Student: How does a helical binder grip a surface made largely of loops, where backbone polar groups mingle with hydrophobic and acidic side chains? The target is a carboxypeptidase regulatory-like domain-containing protein from Bacteroidales, paired with a 68-residue minibinder.

Target: MKTLFYSGLLLITIILFNNCKTNDYDTFATLYGEVNDSATAEPLLGVSVVLSPGGKTKTTGTDGRFEFKDLDAAQYTITVQKAGYSTNRKTITAVVGESTEANIPMTKVK

Starting binder: SEEEEILEEILEIAVRRYRLISRFLLSIIEENPNDSEIRRIAEDLIRIVSFFFRRLIRRIKERVEELQ

Structure prediction before any mutation:
């Protein structure tokens, strides 16, 4: 009798957790991350962040972060540009139903 | 309902197959970085697969939501 009660509670718990996983049906990808100074590790404000292919563009805020939602699955090149810094590029793969982090250091032009 | 449960099972299968196929095609691109023809073919296939599965998944989702 106690075994049936524990099994019932386990099944209810599994059902409840499964019902809270709405992203199981997500057919798009997300890329996100931080742009920072390679020497100081400080986040960089005002960085132009451009995806190729597609040409989607974001500019980092004070936290140095960017996010691209609703992407097609593909291999992307992220290009980051800021005055006083060398342009940097990072290749990353965006996968269906996942959020992939890309952290990109930038080096000051000497 | 029984219909809702069947459709949710089909939806889960469709999403899993889409993710597996997409990941496989992406791995081909990653493993062949200097072959532009392989990249182009794999990218074309990803677009075809995405178009098919997104339409299928959308229709199933809409039907499931109608039954809820």
């Amino acid at each position: 009798m106690k075994t049936l009660f524990y099994s019932g509670l386990l099944l209810i718990t599994i059902i409840l957790f499964n019902n809270c996983k709405t992203n199981d049906y997500d057919t798009f990808a997300t890329l996100y991350g931080e742009v920072n100074d390679s020497a100081t590790a400080e986040p960089l404000l005002g960085v132009s962040v451009v995806l190729s292919p597609g040409g989607k563009t974001k500019t980092t805020g004070t936290d140095g972060r960017f996010e691209f939602k609703d992407l097609d699955a593909a291999q992307y090149t992220i290009t980051v540009q800021k005055a006083g810094y060398s342009t940097n590029r990072k290749t990353i793969t965006a996968v269906v139903g996942e959020s992939t982090e890309a952290n990109i250091p930038m080096t000051k032009v000497k | 309902s029984e219909e809702e449960e069947i459709l949710e099972e089909i939806l889960e299968i469709a999403v899993r197959r889409y993710r597996l196929i997409s990941r496989f095609l992406l791995s081909i691109i990653e493993e062949n970085p200097n072959d532009s023809e392989i990249r182009r073919i794999a990218e074309d296939l990803i677009r075809i697969v995405s178009f098919f599965f997104r339409r299928l998944i959308r229709r199933i989702k809409e039907r499931v939501e109608e039954l809820q």

Tutor: It has to bury nonpolar surface while replacing the hydrogen bonds that polar groups give up with water. All structures and binding outcomes here are computational estimates, and none has been measured.

Student: How does predicted affinity change with the binder mutations L11K/I57E?

Tutor: It falls sharply, and no reliable bound arrangement emerges. Binder L11, on helix 1, rests against target Y25, and binder I57, on helix 2, against target T27. Putting charges into these nonpolar contacts probably makes burial costly, though the two effects cannot be separated.

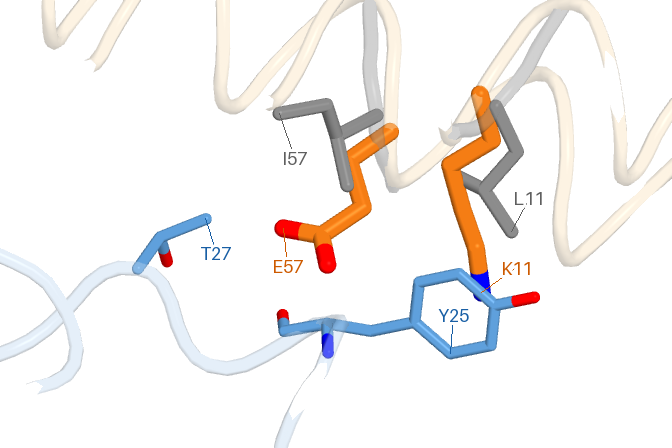
L11K/I57E beside target Y25 and T27, with old side chains gray, new ones orange and target residues blue. Dashes in these pictures mark polar contacts in a single prediction; the text counts only contacts that most of the models share.

Student: Does the binder attach better after V15L/K61Y?

Tutor: No, it is predicted to attach about as before. Both positions still lean on target Y25. Position 61 loses its hydrogen bond to that residue's backbone, while binder I46 gains packing against target A73, so the changes may cancel. The start remains the running best.

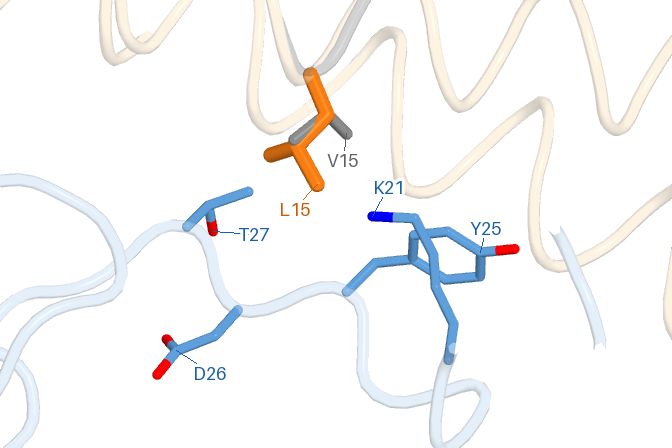
V15L near target K21, Y25, D26 and T27.

Student: Weaker or stronger with R19Q/E30S?

Tutor: Weaker, by prediction. Binder R19 hydrogen-bonds to the backbone of target N23, D24 and D26, whereas glutamine bonds to that of target V96. Serine loses E30's hydrogen bond and packing with target T93, and binder L26 slips off target V95. The shorter side chains may lack the necessary reach.

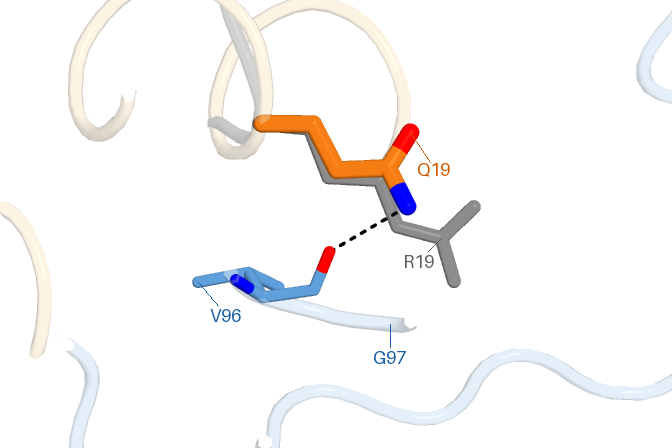
R19Q beside target V96 and G97.

Student: Claim: the Y18L/R54I mutant beats the running best. Agree or disagree?

Tutor: Disagree; predicted binding is far worse, with no convincing complex. Binder Y18 lies against target T27 and V96. Binder R54 bonds to target T27's backbone, rests on F28 and forms a salt bridge with D72. Isoleucine cannot supply those polar interactions, and leucine offers less surface than tyrosine, so either could be responsible.

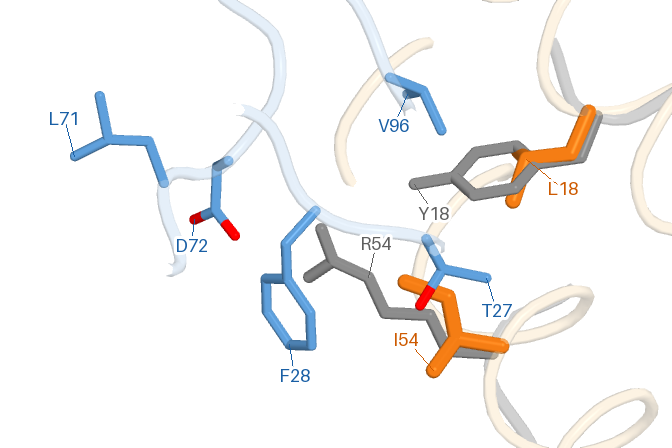
Y18L/R54I among target T27, F28, D72 and V96.

Student: I'm deciding whether to order I46L. Does it bind better or worse?

Tutor: Better; predicted binding improves, making this the running best. On helix 2, isoleucine only grazes target A73, while leucine grazes both A73 and A74. Its different branching may suit these small alanines or favor the helix, but such light contacts do not fully explain the gain.

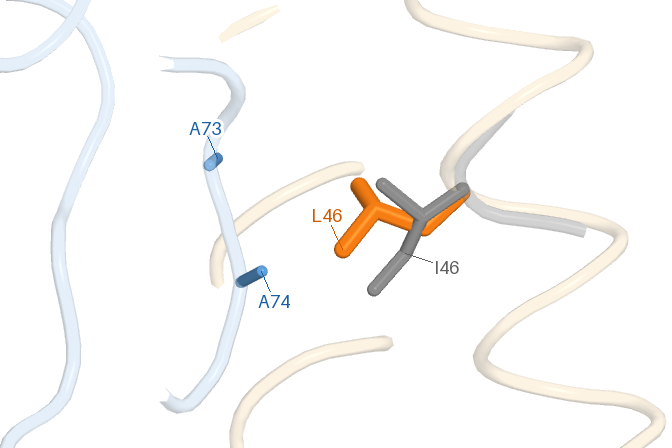
I46L beside target A73 and A74.

Student: What happens to predicted affinity with L11T/S22R?

Tutor: It drops steeply, and the binder has no dependable placement. Threonine offers less nonpolar surface where L11 meets target Y25. Binder S22 just brushes target V96, so a long, charged arginine may not fit there. Either mutation could account for the loss.

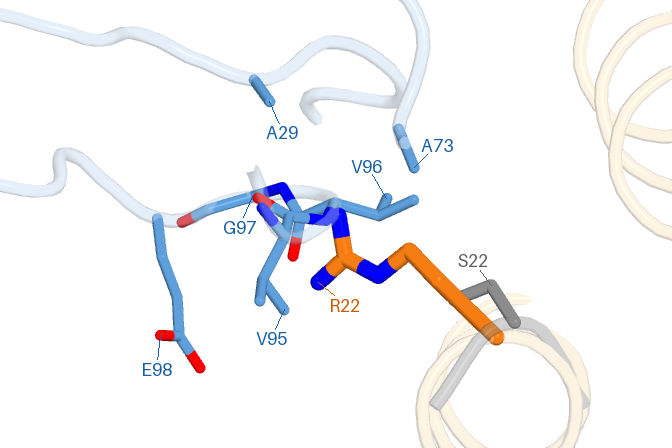
S22R near target A73, V95, V96 and E98.

Student: Does Y18S/K61Q attach better than the running best?

Tutor: No, it is predicted to attach much less well, without a trustworthy docked structure. Serine removes the ring covering target T27 and V96, while glutamine replaces a lysine that packs against target Y25 and bonds to its backbone. Both changes could loosen the hold on that loop.

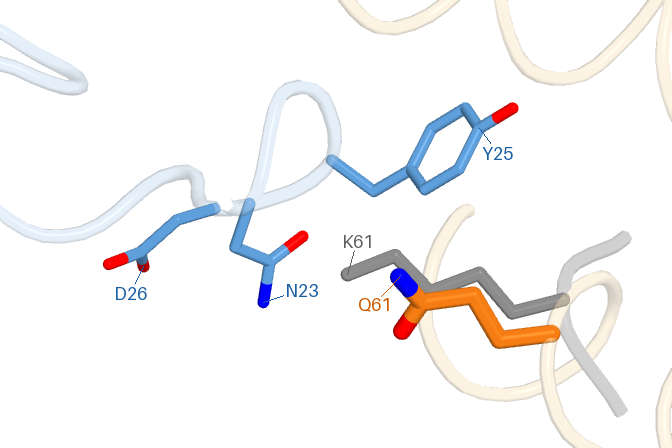
K61Q near target N23, Y25 and D26.

Student: Weaker or stronger with Y18A/S22A?

Tutor: Much weaker in the prediction, which finds no reliable complex. Binder S22 has only a glancing contact with target V96 to lose, whereas Y18 covers both target T27 and V96. The missing ring is the likelier cause, although this pair does not isolate it.

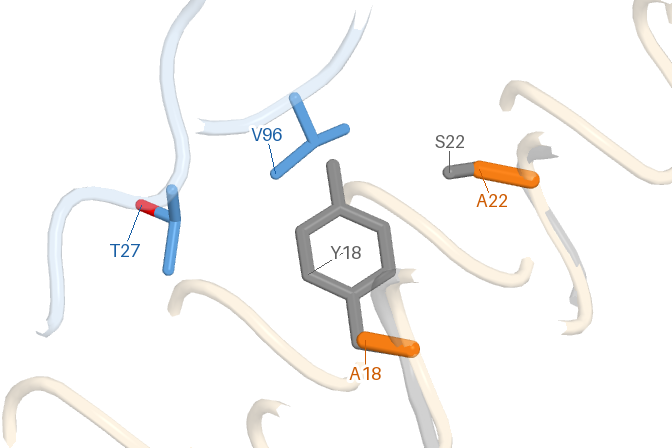
Y18A/S22A beside target T27 and V96.

Student: Claim: E12P improves on the running best. Agree?

Tutor: Disagree; predicted binding is about equal. Binder E12 skims target Y25, and proline sits against it more fully. Proline also tends to strain helices, which might offset the extra contact. The running best still carries only I46L.

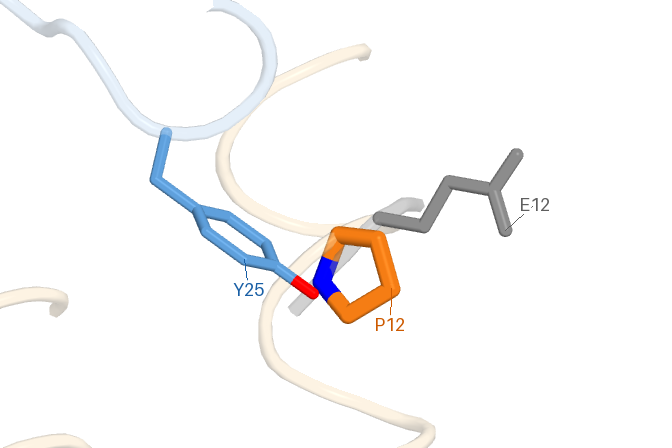
E12P beside target Y25.

Student: If I order R19Y/K61Q, should I expect better or worse binding?

Tutor: Expect better, and both mutations carry forward. Binder Y19 preserves arginine's hydrogen bond to target D26's backbone and its packing against V96. Binder Q61 leaves target Y25 and bonds to the backbone of N23. Binder Y18 and R23 also gain hydrogen bonds, to the backbones of target T27 and V96 respectively, suggesting a closer overall fit. Neither mutation earns sole credit, but K61Q's presence here points toward Y18S as the trouble in the earlier pair.

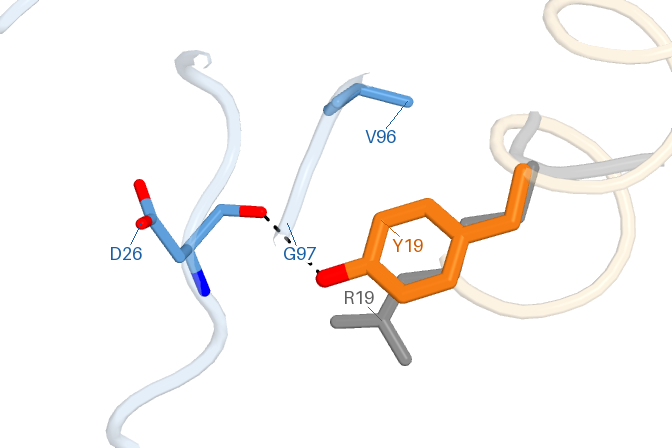
R19Y near target D26, V96 and G97.

Student: Describe the change in predicted affinity with L11Y/Y18F.

Tutor: It falls a long way, and the binder shifts. Position 11 trades packing against target Y25 for a hydrogen bond to T27. Binder F18 keeps target V96 but loses T27, including the backbone bond that needs tyrosine's hydroxyl. Binder Y19 and R23 lose their bonds to the target backbone too, and new contacts, including binder Y19 with target E98, apparently cannot compensate.

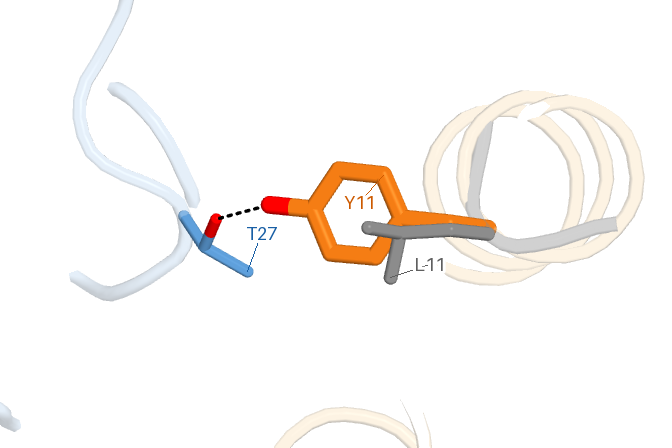
L11Y beside target T27.

Student: Is attachment any better after Y18L/I29L?

Tutor: No, modelled attachment is far poorer. Binder L29 still meets target Q75, and L18 still meets target T27 and V96, but without the backbone hydrogen bond. The binder repositions, and its Y19 and R23 lose their bonds to the backbones of target D26 and V96. Nonpolar contact alone at position 18 seems insufficient, though I29L may contribute.

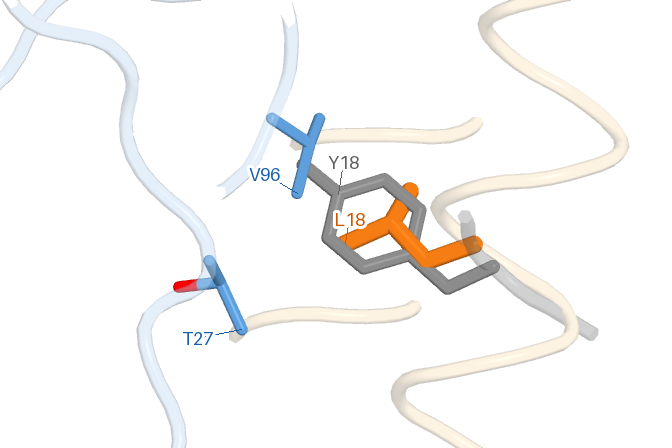
Y18L beside target T27 and V96.

Student: Weaker or stronger with R23M/R54D?

Tutor: Far weaker, as computed, with no credible binding mode. Binder R23 and R54 form salt bridges with target E98 and D72 respectively, and both bond to the target backbone. Methionine is uncharged, and aspartate brings a negative charge toward target D72, where it is probably repelled.

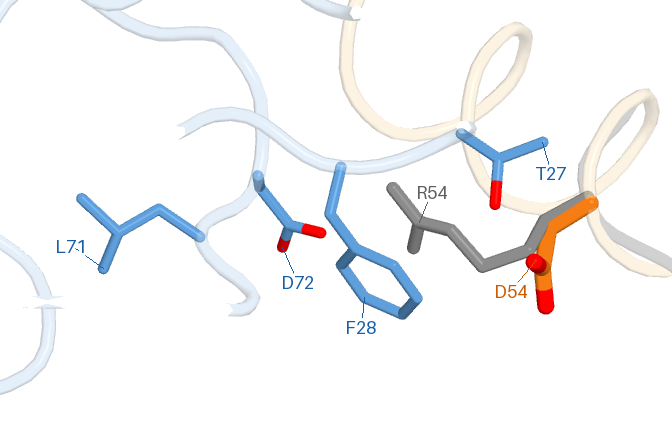
R54D near target T27, F28 and D72.

Student: Claim: Y18K/R39L binds better than the running best. Agree or disagree?

Tutor: Disagree; it is predicted to bind far worse, and its placement is uncertain. Flexible, charged lysine seems a poor substitute for the ring at target T27 and V96. Leucine also cannot reproduce the hydrogen bond from binder R39 to target Q75, so both may matter.

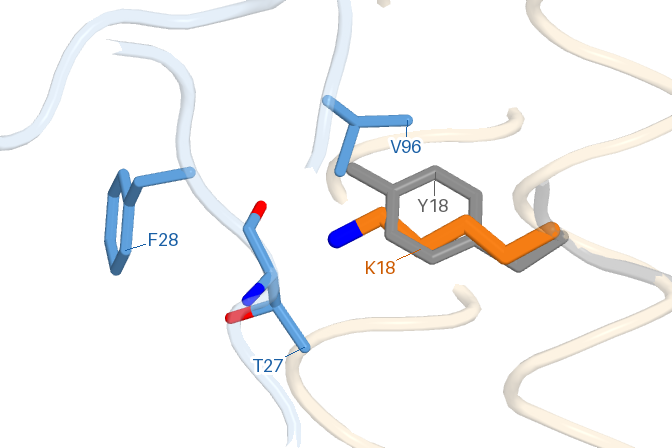
Y18K near target T27, F28 and V96.

Student: I'm considering ordering L26Y. Better or worse?

Tutor: Much worse by prediction, with no well-defined complex. Binder L26 nestles among target A73, A74, T93 and V95. This single mutation accounts for the loss, probably because that compact patch cannot accommodate a larger ring with a polar tip.

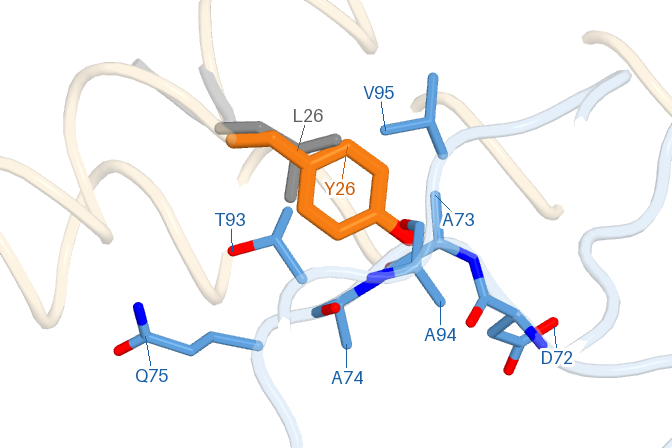
L26Y among target A73, A74, T93 and V95.

Student: How does predicted affinity respond to Y19E/E30F?

Tutor: It plunges, leaving no dependable bound structure. Binder Y19 contacts target V96 and the backbone of D26, and glutamate would bring negative charge into that acidic neighborhood. Phenylalanine adds bulk and cannot keep E30's hydrogen bond to target T93. Either could disrupt the fit.

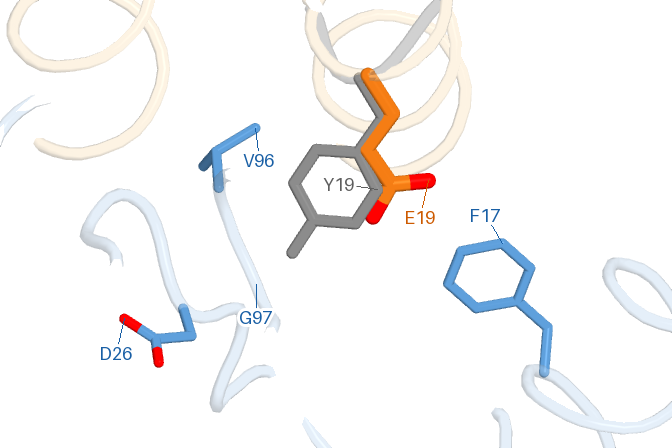
Y19E near target D26, V96 and G97.

Student: Does the binder attach better with V15Y/R23K?

Tutor: Yes, it is predicted to attach better, and this becomes the running best. Where valine meets only target Y25, binder Y15 spreads across target Y25, D26, T27 and V96 and bonds to D26's backbone. Binder Y19 switches its hydrogen bond from that backbone to target E98, and binder R54 adds one to target T27. Binder K23 keeps packing against target V95 but loses arginine's salt bridge and backbone bond. The new tyrosine plausibly outweighs those losses, though its effect is not isolated.

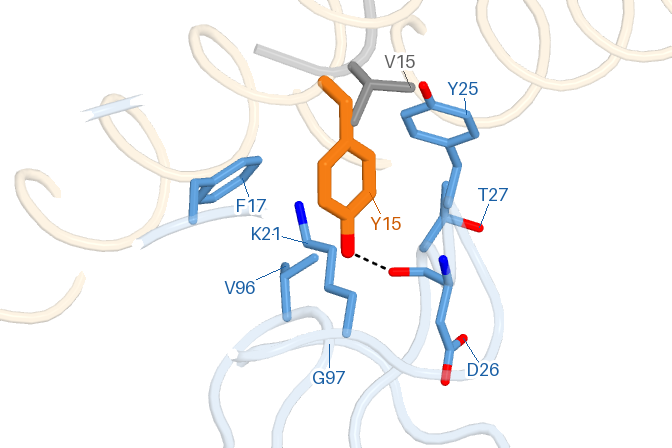
V15Y among target Y25, D26, T27 and V96.

Student: Weaker or stronger with E12I?

Tutor: Neither, by prediction, so it is not kept. Binder E12 lightly brushes target F17 and Y25, and isoleucine settles against Y25. As with proline, extra contact at this apparently peripheral position brings no clear benefit.

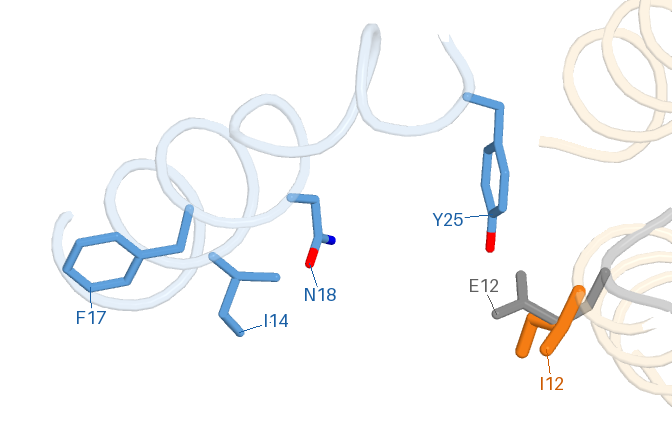
E12I near target F17 and Y25.

Student: Which design ranks highest overall?

Tutor: The V15Y/R19Y/R23K/I46L/K61Q mutant. Its predicted binding is far better than the start's, and its interface is modelled with confidence.

Final binder: SEEEEILEEILEIAYRRYYLISKFLLSIIEENPNDSEIRRIAEDLLRIVSFFFRRLIRRIQERVEELQ

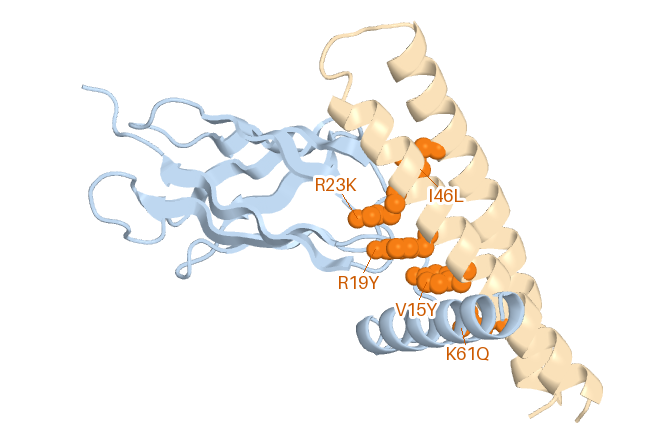
The final complex, with the target pale blue, the binder pale orange and side chains differing from the start as orange spheres.

Student: What does this target want from a binder?

Tutor: The predictions favor side chains that combine packing with hydrogen bonding. On helix 1, tyrosines at 15 and 18 span target T27 and V96 and bond to loop backbone, while tyrosine at 19 reaches target E98. On helix 2, arginine at 54 ties together target T27, F28 and D72.

They also favor aliphatic side chains: binder L26 in the patch around target A73 and V95, L11 against target Y25, I57 against target T27, and leucine over isoleucine at 46. Binder I29 and R39 meet target Q75, E30 bonds to target T93, and K23 rests on target V95.

The predictions argue against tyrosine at 26 and against replacing Y18, since every mutant lacking it fares far worse. Polar replacements at 11, acids at 19, 54 or 57, and arginine at 22 also look unfavorable. Apart from L26Y, these warnings come from paired mutations, so the blame on any one position remains an inference.